# Mutating a nanobody against a bacterial glycosyltransferase

The target was a glycosyltransferase family A protein from *Ligilactobacillus salivarius*, possibly just one domain of it.

Target sequence: MEGKISVIVLAHGDEKELIRCVDRILNQNYKDYELVVVSTYRNLELEEKANNNDLMTLYVRDVDKLEELRAYALNKADGDRVLFVEPNDFLIDE

Starting nanobody: QVQLVESGGGLVQAEGSLRLSCLVSGDIFPRSSVGWYRQAPGKQREFVARIWIDGSIRYADSVRGRFTISKDNSKKTLYLQMGSLQPEDTAVYYCRLVKGFEYWGQGTQVTVSS

Modelled complex:
Amino acid sequence: MEGKISVIVLAHGDEKELIRCVDRILNQNYKDYELVVVSTYRNLELEEKANNNDLMTLYVRDVDKLEELRAYALNKADGDRVLFVEPNDFLIDE
Amino acid sequence: QVQLVESGGGLVQAEGSLRLSCLVSGDIFPRSSVGWYRQAPGKQREFVARIWIDGSIRYADSVRGRFTISKDNSKKTLYLQMGSLQPEDTAVYYCRLVKGFEYWGQGTQVTVSS
């Protein structure tokens, strides 16, 4: 079954790695996804990206525990499948 | 400023039908993803149906085949046609719009009597 993929990025670390991660996802040739970004802090560059990219939704949730952030993000994802992408992971160019 | 106003809820007998509407104020509706969610007393809010920006549609398994989501961009209105209603469908139904950020309506009550 062809379906929507929810790509989730949890922003709890280095801002530069986060922005790079988000950019790599948004630059994918495959567009049949939603990008859910949940950040623990306000970031104006992420807000600008969310405003300019139809596939991206930005949430800000100030919690200390990663598991709470993960649960929050899962609740916001409506795709048929979920893929977590960590900001520090190396994505293969697509 | 974006406002979402749901209407069309009410009391209906089991096996009955209702049509919910969500009027969206603001210019962002045509380029937004829109959907319906519901919350029964004492339960978490749950997904019902969503239309993504590309027009693709997804339904929760519990409503597939009974509910139909649609929208009219010229009227800035999202619809939910609800058929074969059962008591388990009793909930407050919320309209949601997503474009960069999420926006919610105040909800409309649907009560299905046995």

Numbering is sequential along each chain, rather than by an antibody scheme. Nothing here was made or tested: structures and binding outcomes alike are predictions.

The target's site combined an acidic patch (Glu34, Asp78 and Asp80, near Lys4), a strand from Met56 to Tyr59, a loop carrying Asp54, and helical residues including Glu47 and Lys76. The nanobody met the patch mainly with CDR2 and the strand with CDR3. Each mutant was built on, and compared with, the best design so far: the incumbent.

## Arg96Asn and Phe101Asp

With asparagine in place of Arg96 and aspartate in place of Phe101, predicted binding was far weaker. The mutant had no reliable pose, so the explanation is inferred from the old contacts. Arg96 had paired with the target's Asp78 and hydrogen-bonded to its Tyr59, while Phe101 lay against its Glu47 and Leu58. Asparagine lacks arginine's charge, and Glu47 could repel aspartate.

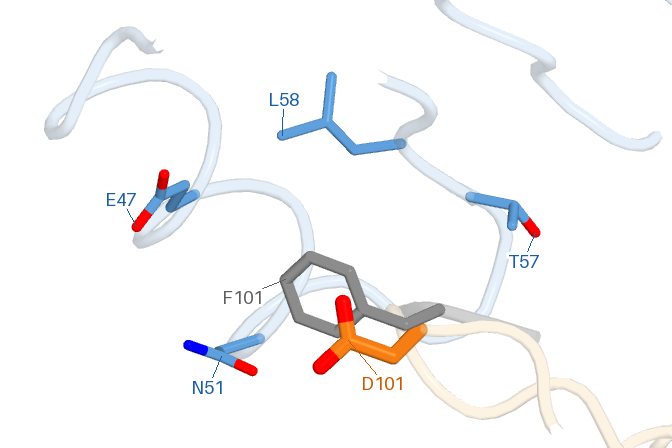
Phe101Asp overlaid on the incumbent's pose, with the old side chain gray, the new one orange, and target Glu47, Asn51, Thr57 and Leu58 blue. The close-ups each come from a single predicted structure, whose polar contacts are dashed; the text goes by what most predictions agree on, which may be fewer bonds.

## Trp52Asn and Gly100Thr

Asparagine in place of Trp52, with threonine in place of Gly100, was strongly disfavored by the calculation. Trp52 had covered the target's Lys4, Asp78 and Gly79, a surface too broad for asparagine. Gly100 had hydrogen-bonded backbone to backbone with the target's Leu58, an approach that a side chain might obstruct.

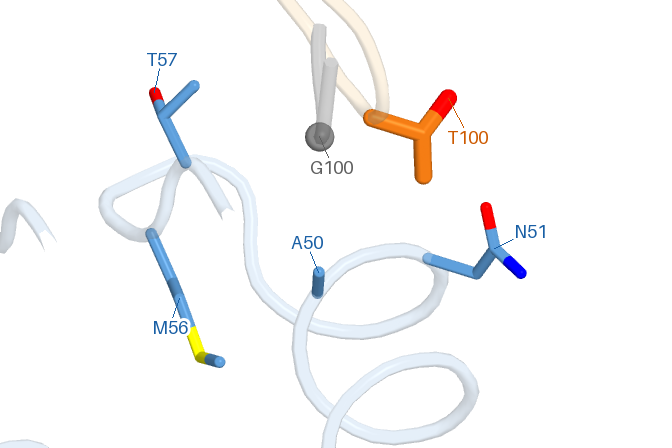
Gly100Thr overlaid near target Ala50, Asn51, Met56 and Thr57.

## Arg50Ser and Asp54Thr

Serine in place of Arg50 and threonine in place of the nanobody's Asp54 reduced predicted binding. Arg50 had formed salt bridges with the target's Glu34 and Asp78, and Asp54 with its Lys4. Removing these probably outweighed any relief of repulsion between Asp54 and the target's Asp32.

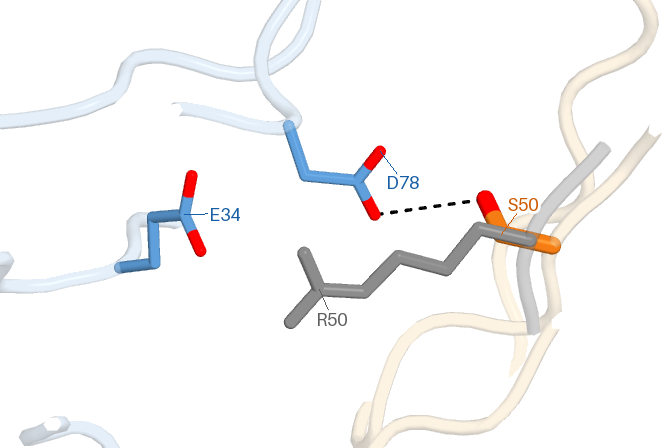
Arg50Ser with target Glu34 and Asp78.

## Trp52Lys and Ile53Thr

Lysine in place of Trp52, alongside threonine in place of Ile53, gave a much poorer predicted binder. Lysine might seem suited to an acidic patch, but it removed the broad ring and put positive charge near the target's Lys4. Threonine offered less surface where Ile53 had touched the target's Asp54.

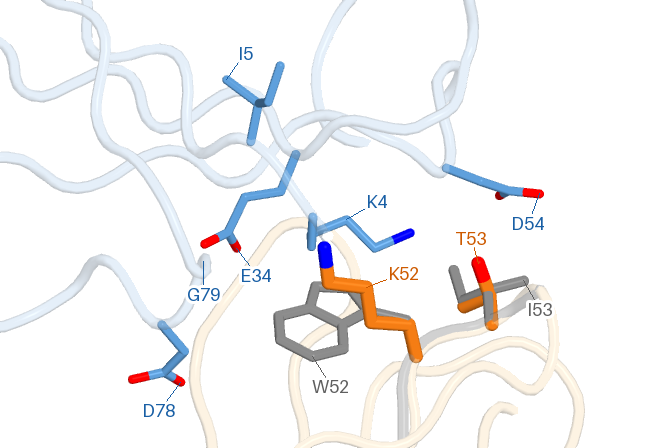
Trp52Lys and Ile53Thr overlaid near target Lys4, Glu34, Asp54 and Asp78.

## Arg96Gln and Val98Ile

The mutant with glutamine in place of Arg96 and isoleucine in place of Val98 was far inferior by the score. Glutamine can hydrogen-bond but cannot supply a salt bridge to the target's Asp78. Isoleucine also added bulk where valine had rested on the target's Thr57.

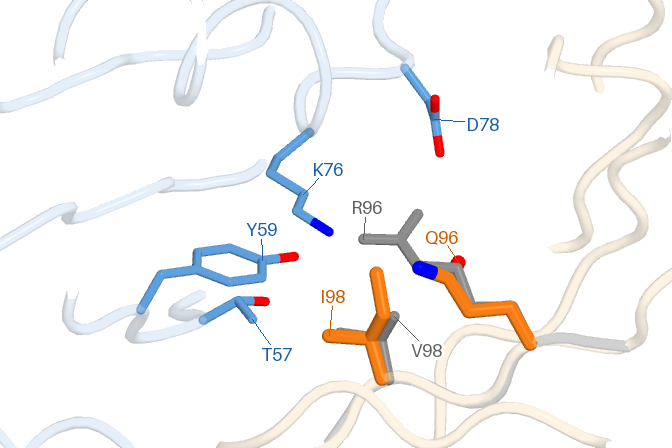
Arg96Gln and Val98Ile overlaid near target Thr57, Tyr59, Lys76 and Asp78.

## Arg50Tyr and Phe101Leu

Predicted binding fell sharply with tyrosine in place of Arg50 and leucine in place of Phe101. Tyrosine left the target's Glu34 and Asp78 without Arg50's charge. Leucine stayed hydrophobic, but may have covered the target's Glu47 and Leu58 less well than a flat ring.

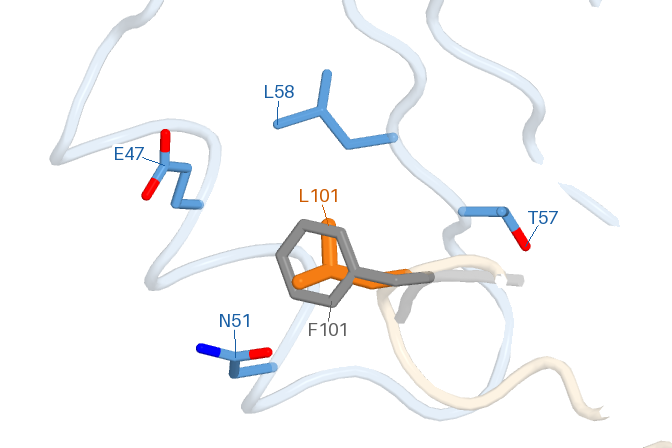
Phe101Leu with target Glu47, Asn51, Thr57 and Leu58.

## Arg31Trp and Glu102Tyr

Tryptophan in place of Arg31 and tyrosine in place of Glu102 made a far poorer predicted binder. Each removed a salt bridge: Arg31's to the target's Asp54, and Glu102's to its Lys76. The pair could not show which mattered more.

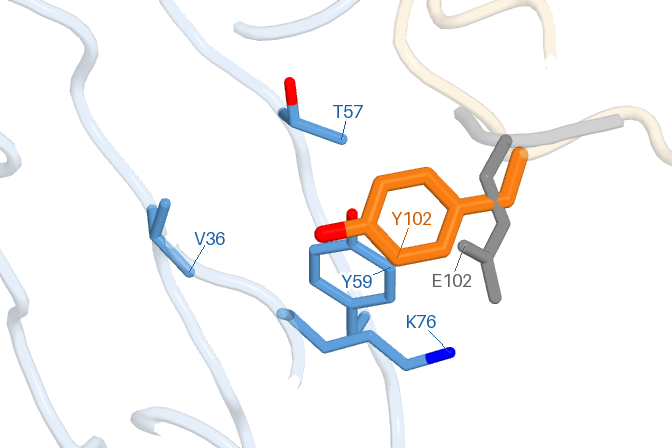
Glu102Tyr overlaid near target Val36, Thr57, Tyr59 and Lys76.

## Arg31His and Glu102Phe

Histidine in place of Arg31, with phenylalanine in place of Glu102, was heavily disfavored by the calculation. The same charges were removed, histidine being mostly neutral. Glu102 had also leaned on the target's Tyr59, but offering that ring an aromatic neighbor apparently did not compensate.

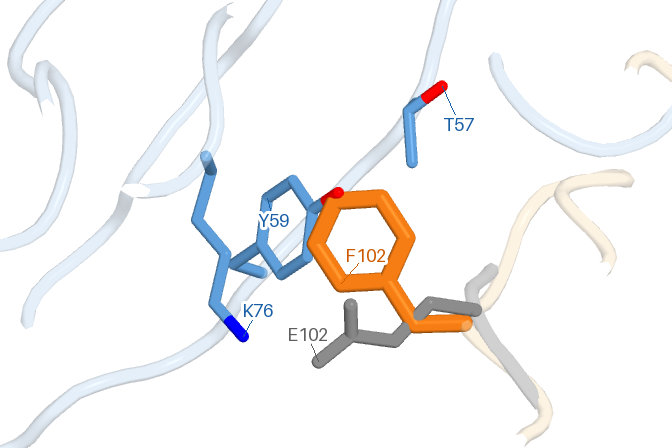
Glu102Phe overlaid near target Thr57, Tyr59 and Lys76.

## Arg50Ser and Glu102Val

Serine in place of Arg50 and valine in place of Glu102 left predicted binding much weaker. The drop exceeded that of the earlier Ser50 mutant, suggesting that losing Glu102's pairing with the target's Lys76 cost more than changing the nanobody's Asp54.

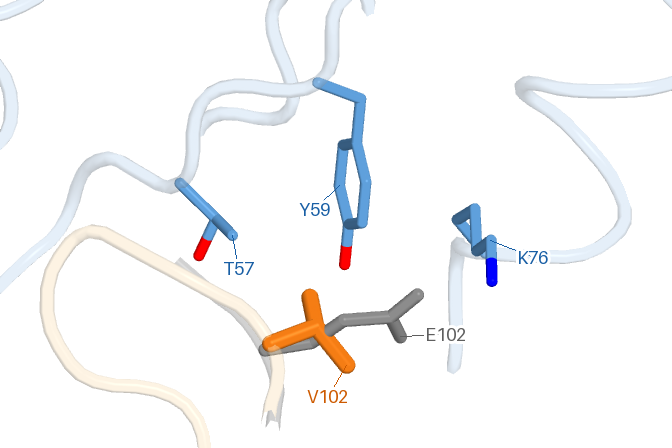
Glu102Val overlaid near target Thr57, Tyr59 and Lys76.

## Arg58Ala and Glu102Asp

Alanine in place of Arg58, plus aspartate in place of Glu102, was far inferior by the score. Alanine could replace neither Arg58's salt bridge to the target's Asp80 nor its hydrogen bond to the Asp78 backbone. Aspartate kept the charge but may have been too short for the target's Lys76.

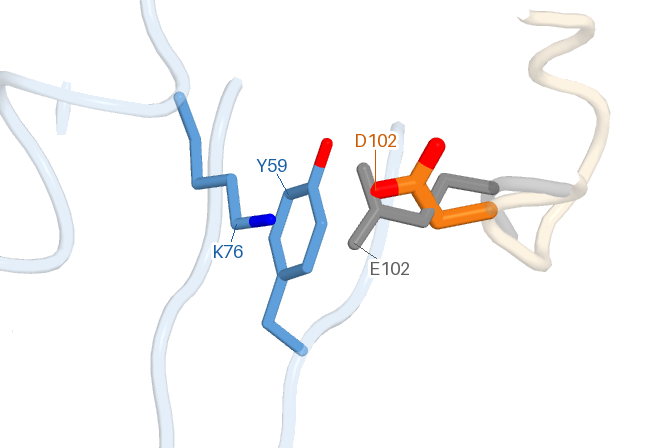
Glu102Asp overlaid near target Tyr59 and Lys76.

## Arg31Asn and Arg58Lys

Asparagine in place of Arg31 and lysine in place of Arg58 improved predicted binding, and this mutant became the incumbent. Lys58 kept the salt bridge to the target's Asp80 and hydrogen-bonded to the backbone of Gly79 as well as Asp78, a plausible source of the gain. Asn31 made no lasting contact, so Arg31's salt bridge appeared dispensable. That cast suspicion on position 102 in the earlier Arg31 mutants.

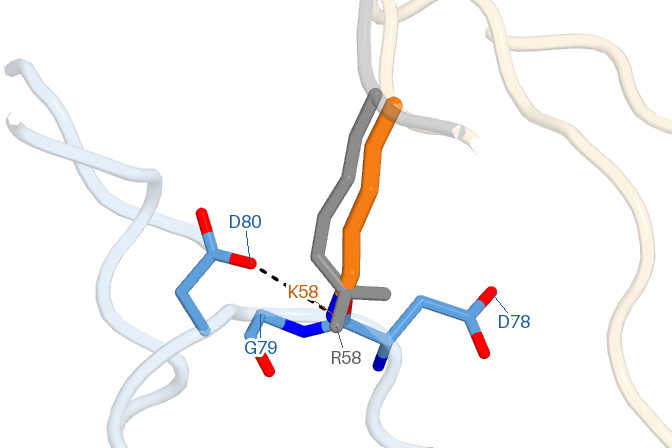
Arg58Lys with target Asp78, Gly79 and Asp80.

## Lys58His and Arg96Ala

Histidine in place of Lys58 and alanine in place of Arg96 greatly reduced predicted binding. Both took positive charge away from the target's Asp78 and Asp80, and histidine probably lacked lysine's reach to the neighboring backbone.

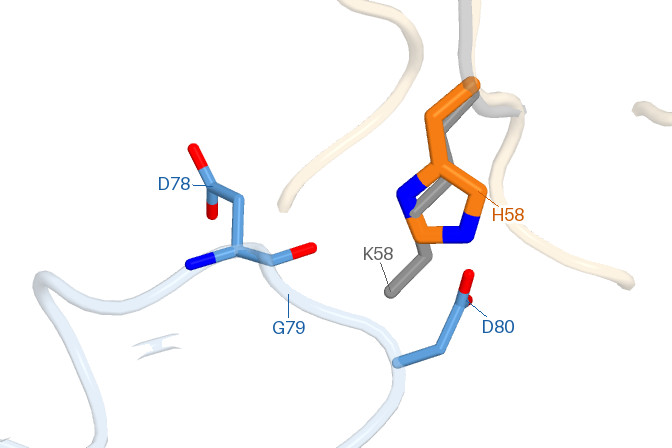
Lys58His overlaid near target Asp78, Gly79 and Asp80.

## Ser32Ala and Val98Thr

Alanine in place of Ser32, with threonine in place of Val98, was favored by the calculation, and both were carried forward. Position 32 had no persistent target contact before or after. Threonine, shaped much like valine, still rested on the target's Thr57. Arg96 gained a hydrogen bond to the backbone of the target's Lys76, but the contacts did not reveal which mutation helped.

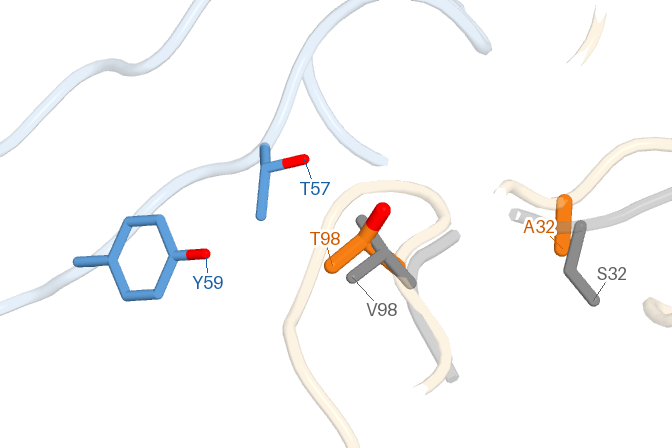
Val98Thr and Ser32Ala, with target Thr57 and Tyr59.

## Arg96Ser and Glu102Tyr

Serine in place of Arg96 and tyrosine in place of Glu102 produced a much poorer predicted binder. Both original residues had engaged the target's Tyr59 and Lys76, with Arg96 also reaching Asp78. Hydroxyl groups probably could not sustain that charged network.

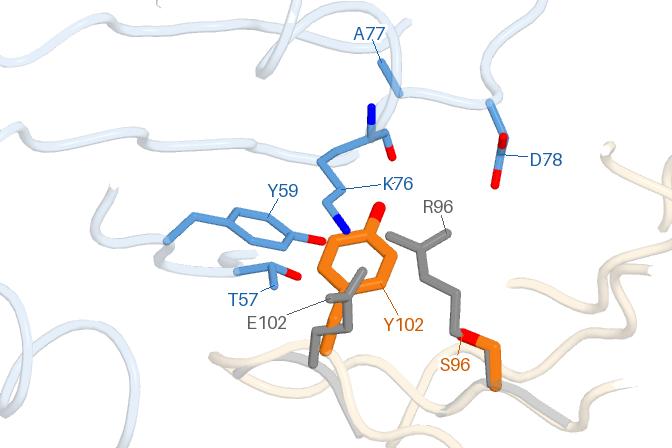
Arg96Ser and Glu102Tyr overlaid near target Tyr59, Lys76 and Asp78.

## Trp52Phe and Thr98Ala

Predicted binding was far weaker with phenylalanine in place of Trp52 and alanine in place of Thr98. Both side chains shrank, likely loosening the fit against the target's Lys4, Asp78 and Gly79 at position 52, and its Thr57 at position 98. Phenylalanine also lacks tryptophan's hydrogen-bond donor.

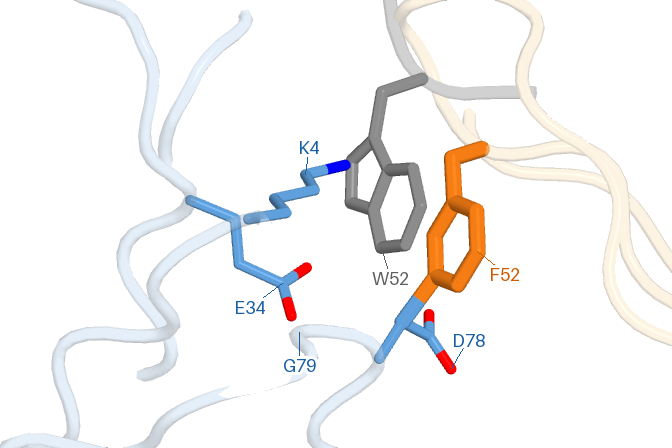
Trp52Phe with target Lys4, Glu34, Asp78 and Gly79.

## Thr98His and Glu102Phe

Histidine in place of Thr98 and phenylalanine in place of Glu102 proved markedly inferior by the score. Histidine may have crowded the target's Thr57, while phenylalanine again removed the charge partner of its Lys76.

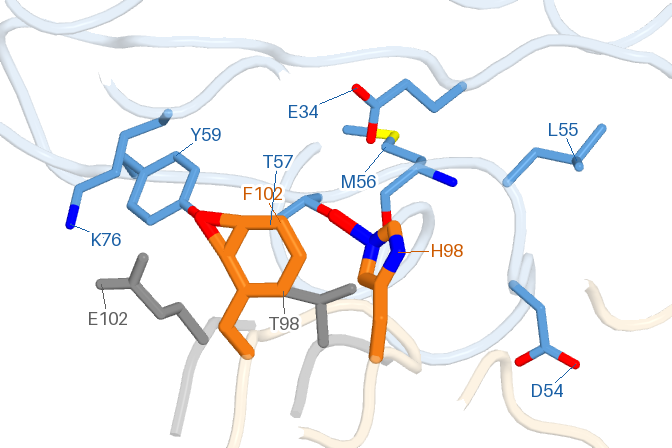
Thr98His and Glu102Phe with target residues including Thr57, Tyr59 and Lys76.

## Arg96Lys and Gly100Phe

Lysine in place of Arg96, with phenylalanine in place of Gly100, was strongly disfavored by the calculation. Lysine kept the charge, but lacks the branched tip with which arginine linked the target's Tyr59, Lys76 and Asp78. Gly100 by then hydrogen-bonded to the backbone of the target's Met56 and Leu58, probably leaving little room for a ring.

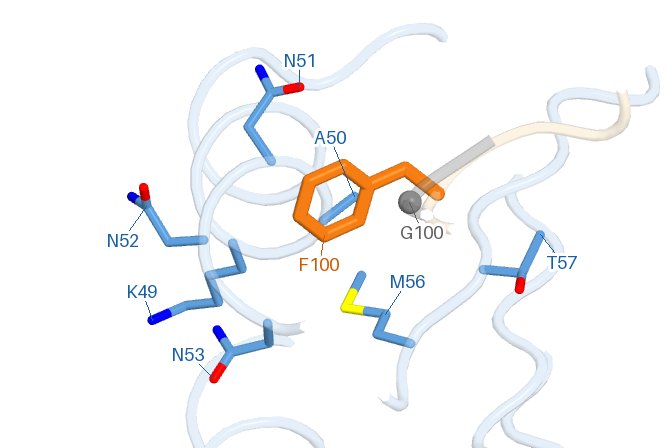
Gly100Phe overlaid near target Ala50, Asn51, Met56 and Thr57.

## Ile53Leu and Gly100Glu

Leucine in place of Ile53 and glutamate in place of Gly100 cut predicted binding steeply. Leucine was a mild change beside the target's Asp54, so glutamate was the likelier cause, perhaps disturbing the backbone pairing with the target's strand.

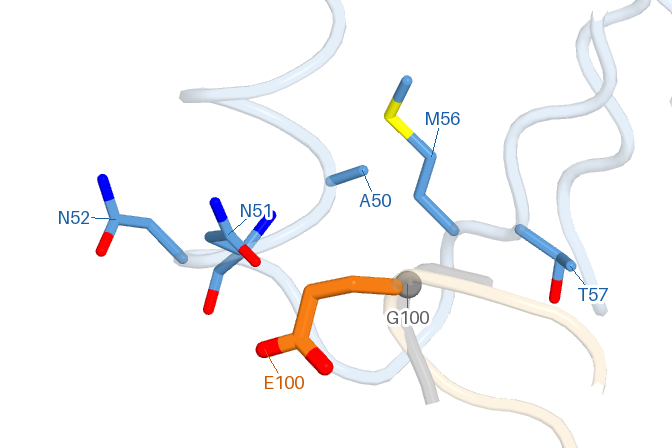
Gly100Glu overlaid near target Ala50, Asn51, Met56 and Thr57.

## Ser56Tyr and Phe101Trp

Tyrosine in place of Ser56 and tryptophan in place of Phe101 gave stronger predicted binding, and both were kept. Serine had only grazed the target's Lys4; tyrosine lay against its Gly3, Lys4 and Asp80 and hydrogen-bonded to Asp80. Tryptophan preserved phenylalanine's packing on the target's Glu47, Ala50 and Leu58, adding a hydrogen bond to Asn51. Elsewhere, Trp52 gained packing and a hydrogen bond with the target's Glu34, and Glu102 a hydrogen bond with its Tyr59. Either larger, polar ring could have contributed.

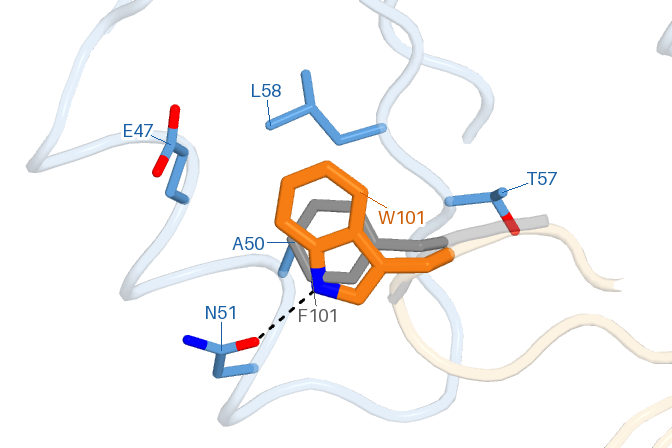
Phe101Trp with target Glu47, Ala50, Asn51, Thr57 and Leu58.

## What this target wants

That last mutant was the best overall, a far better predicted binder than the start, with a confidently modelled interface. It carried Asn31, Ala32, Tyr56, Lys58, Thr98 and Trp101.

Final nanobody: QVQLVESGGGLVQAEGSLRLSCLVSGDIFPNASVGWYRQAPGKQREFVARIWIDGYIKYADSVRGRFTISKDNSKKTLYLQMGSLQPEDTAVYYCRLTKGWEYWGQGTQVTVSS

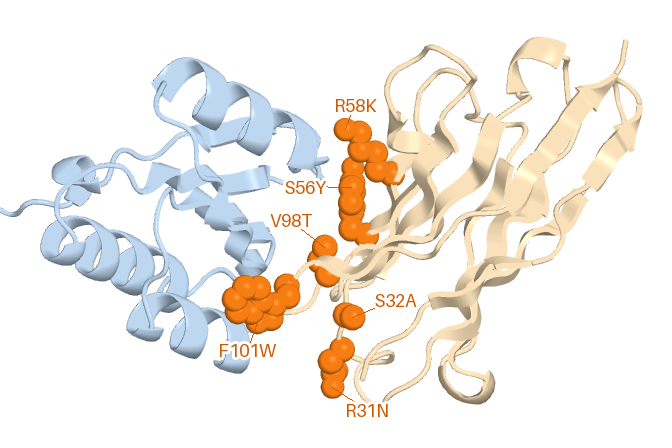
The final complex, target pale blue and nanobody pale orange, with changed side chains as orange spheres.

Mutations always came in pairs, and the disfavored mutants all lacked a trustworthy pose, so individual preferences remain inferences.

The predictions favor long, positive side chains facing the target's acidic patch: the nanobody's Arg50, Lys58 and Arg96, with framework Tyr37 and Phe47 also resting on the target's Asp78. The target's Lys76 suits glutamate at 102, and its Lys4 pairs with aspartate at 54. Large rings that can also hydrogen-bond are favored at 52, 56 and 101. Along the target's strand, the predictions prefer glycine at 100 and a compact, branched residue such as threonine at 98.

They argue against removing charge at 50, 58, 96 or 102, shrinking the rings at 52 or 101, or adding a side chain at 100.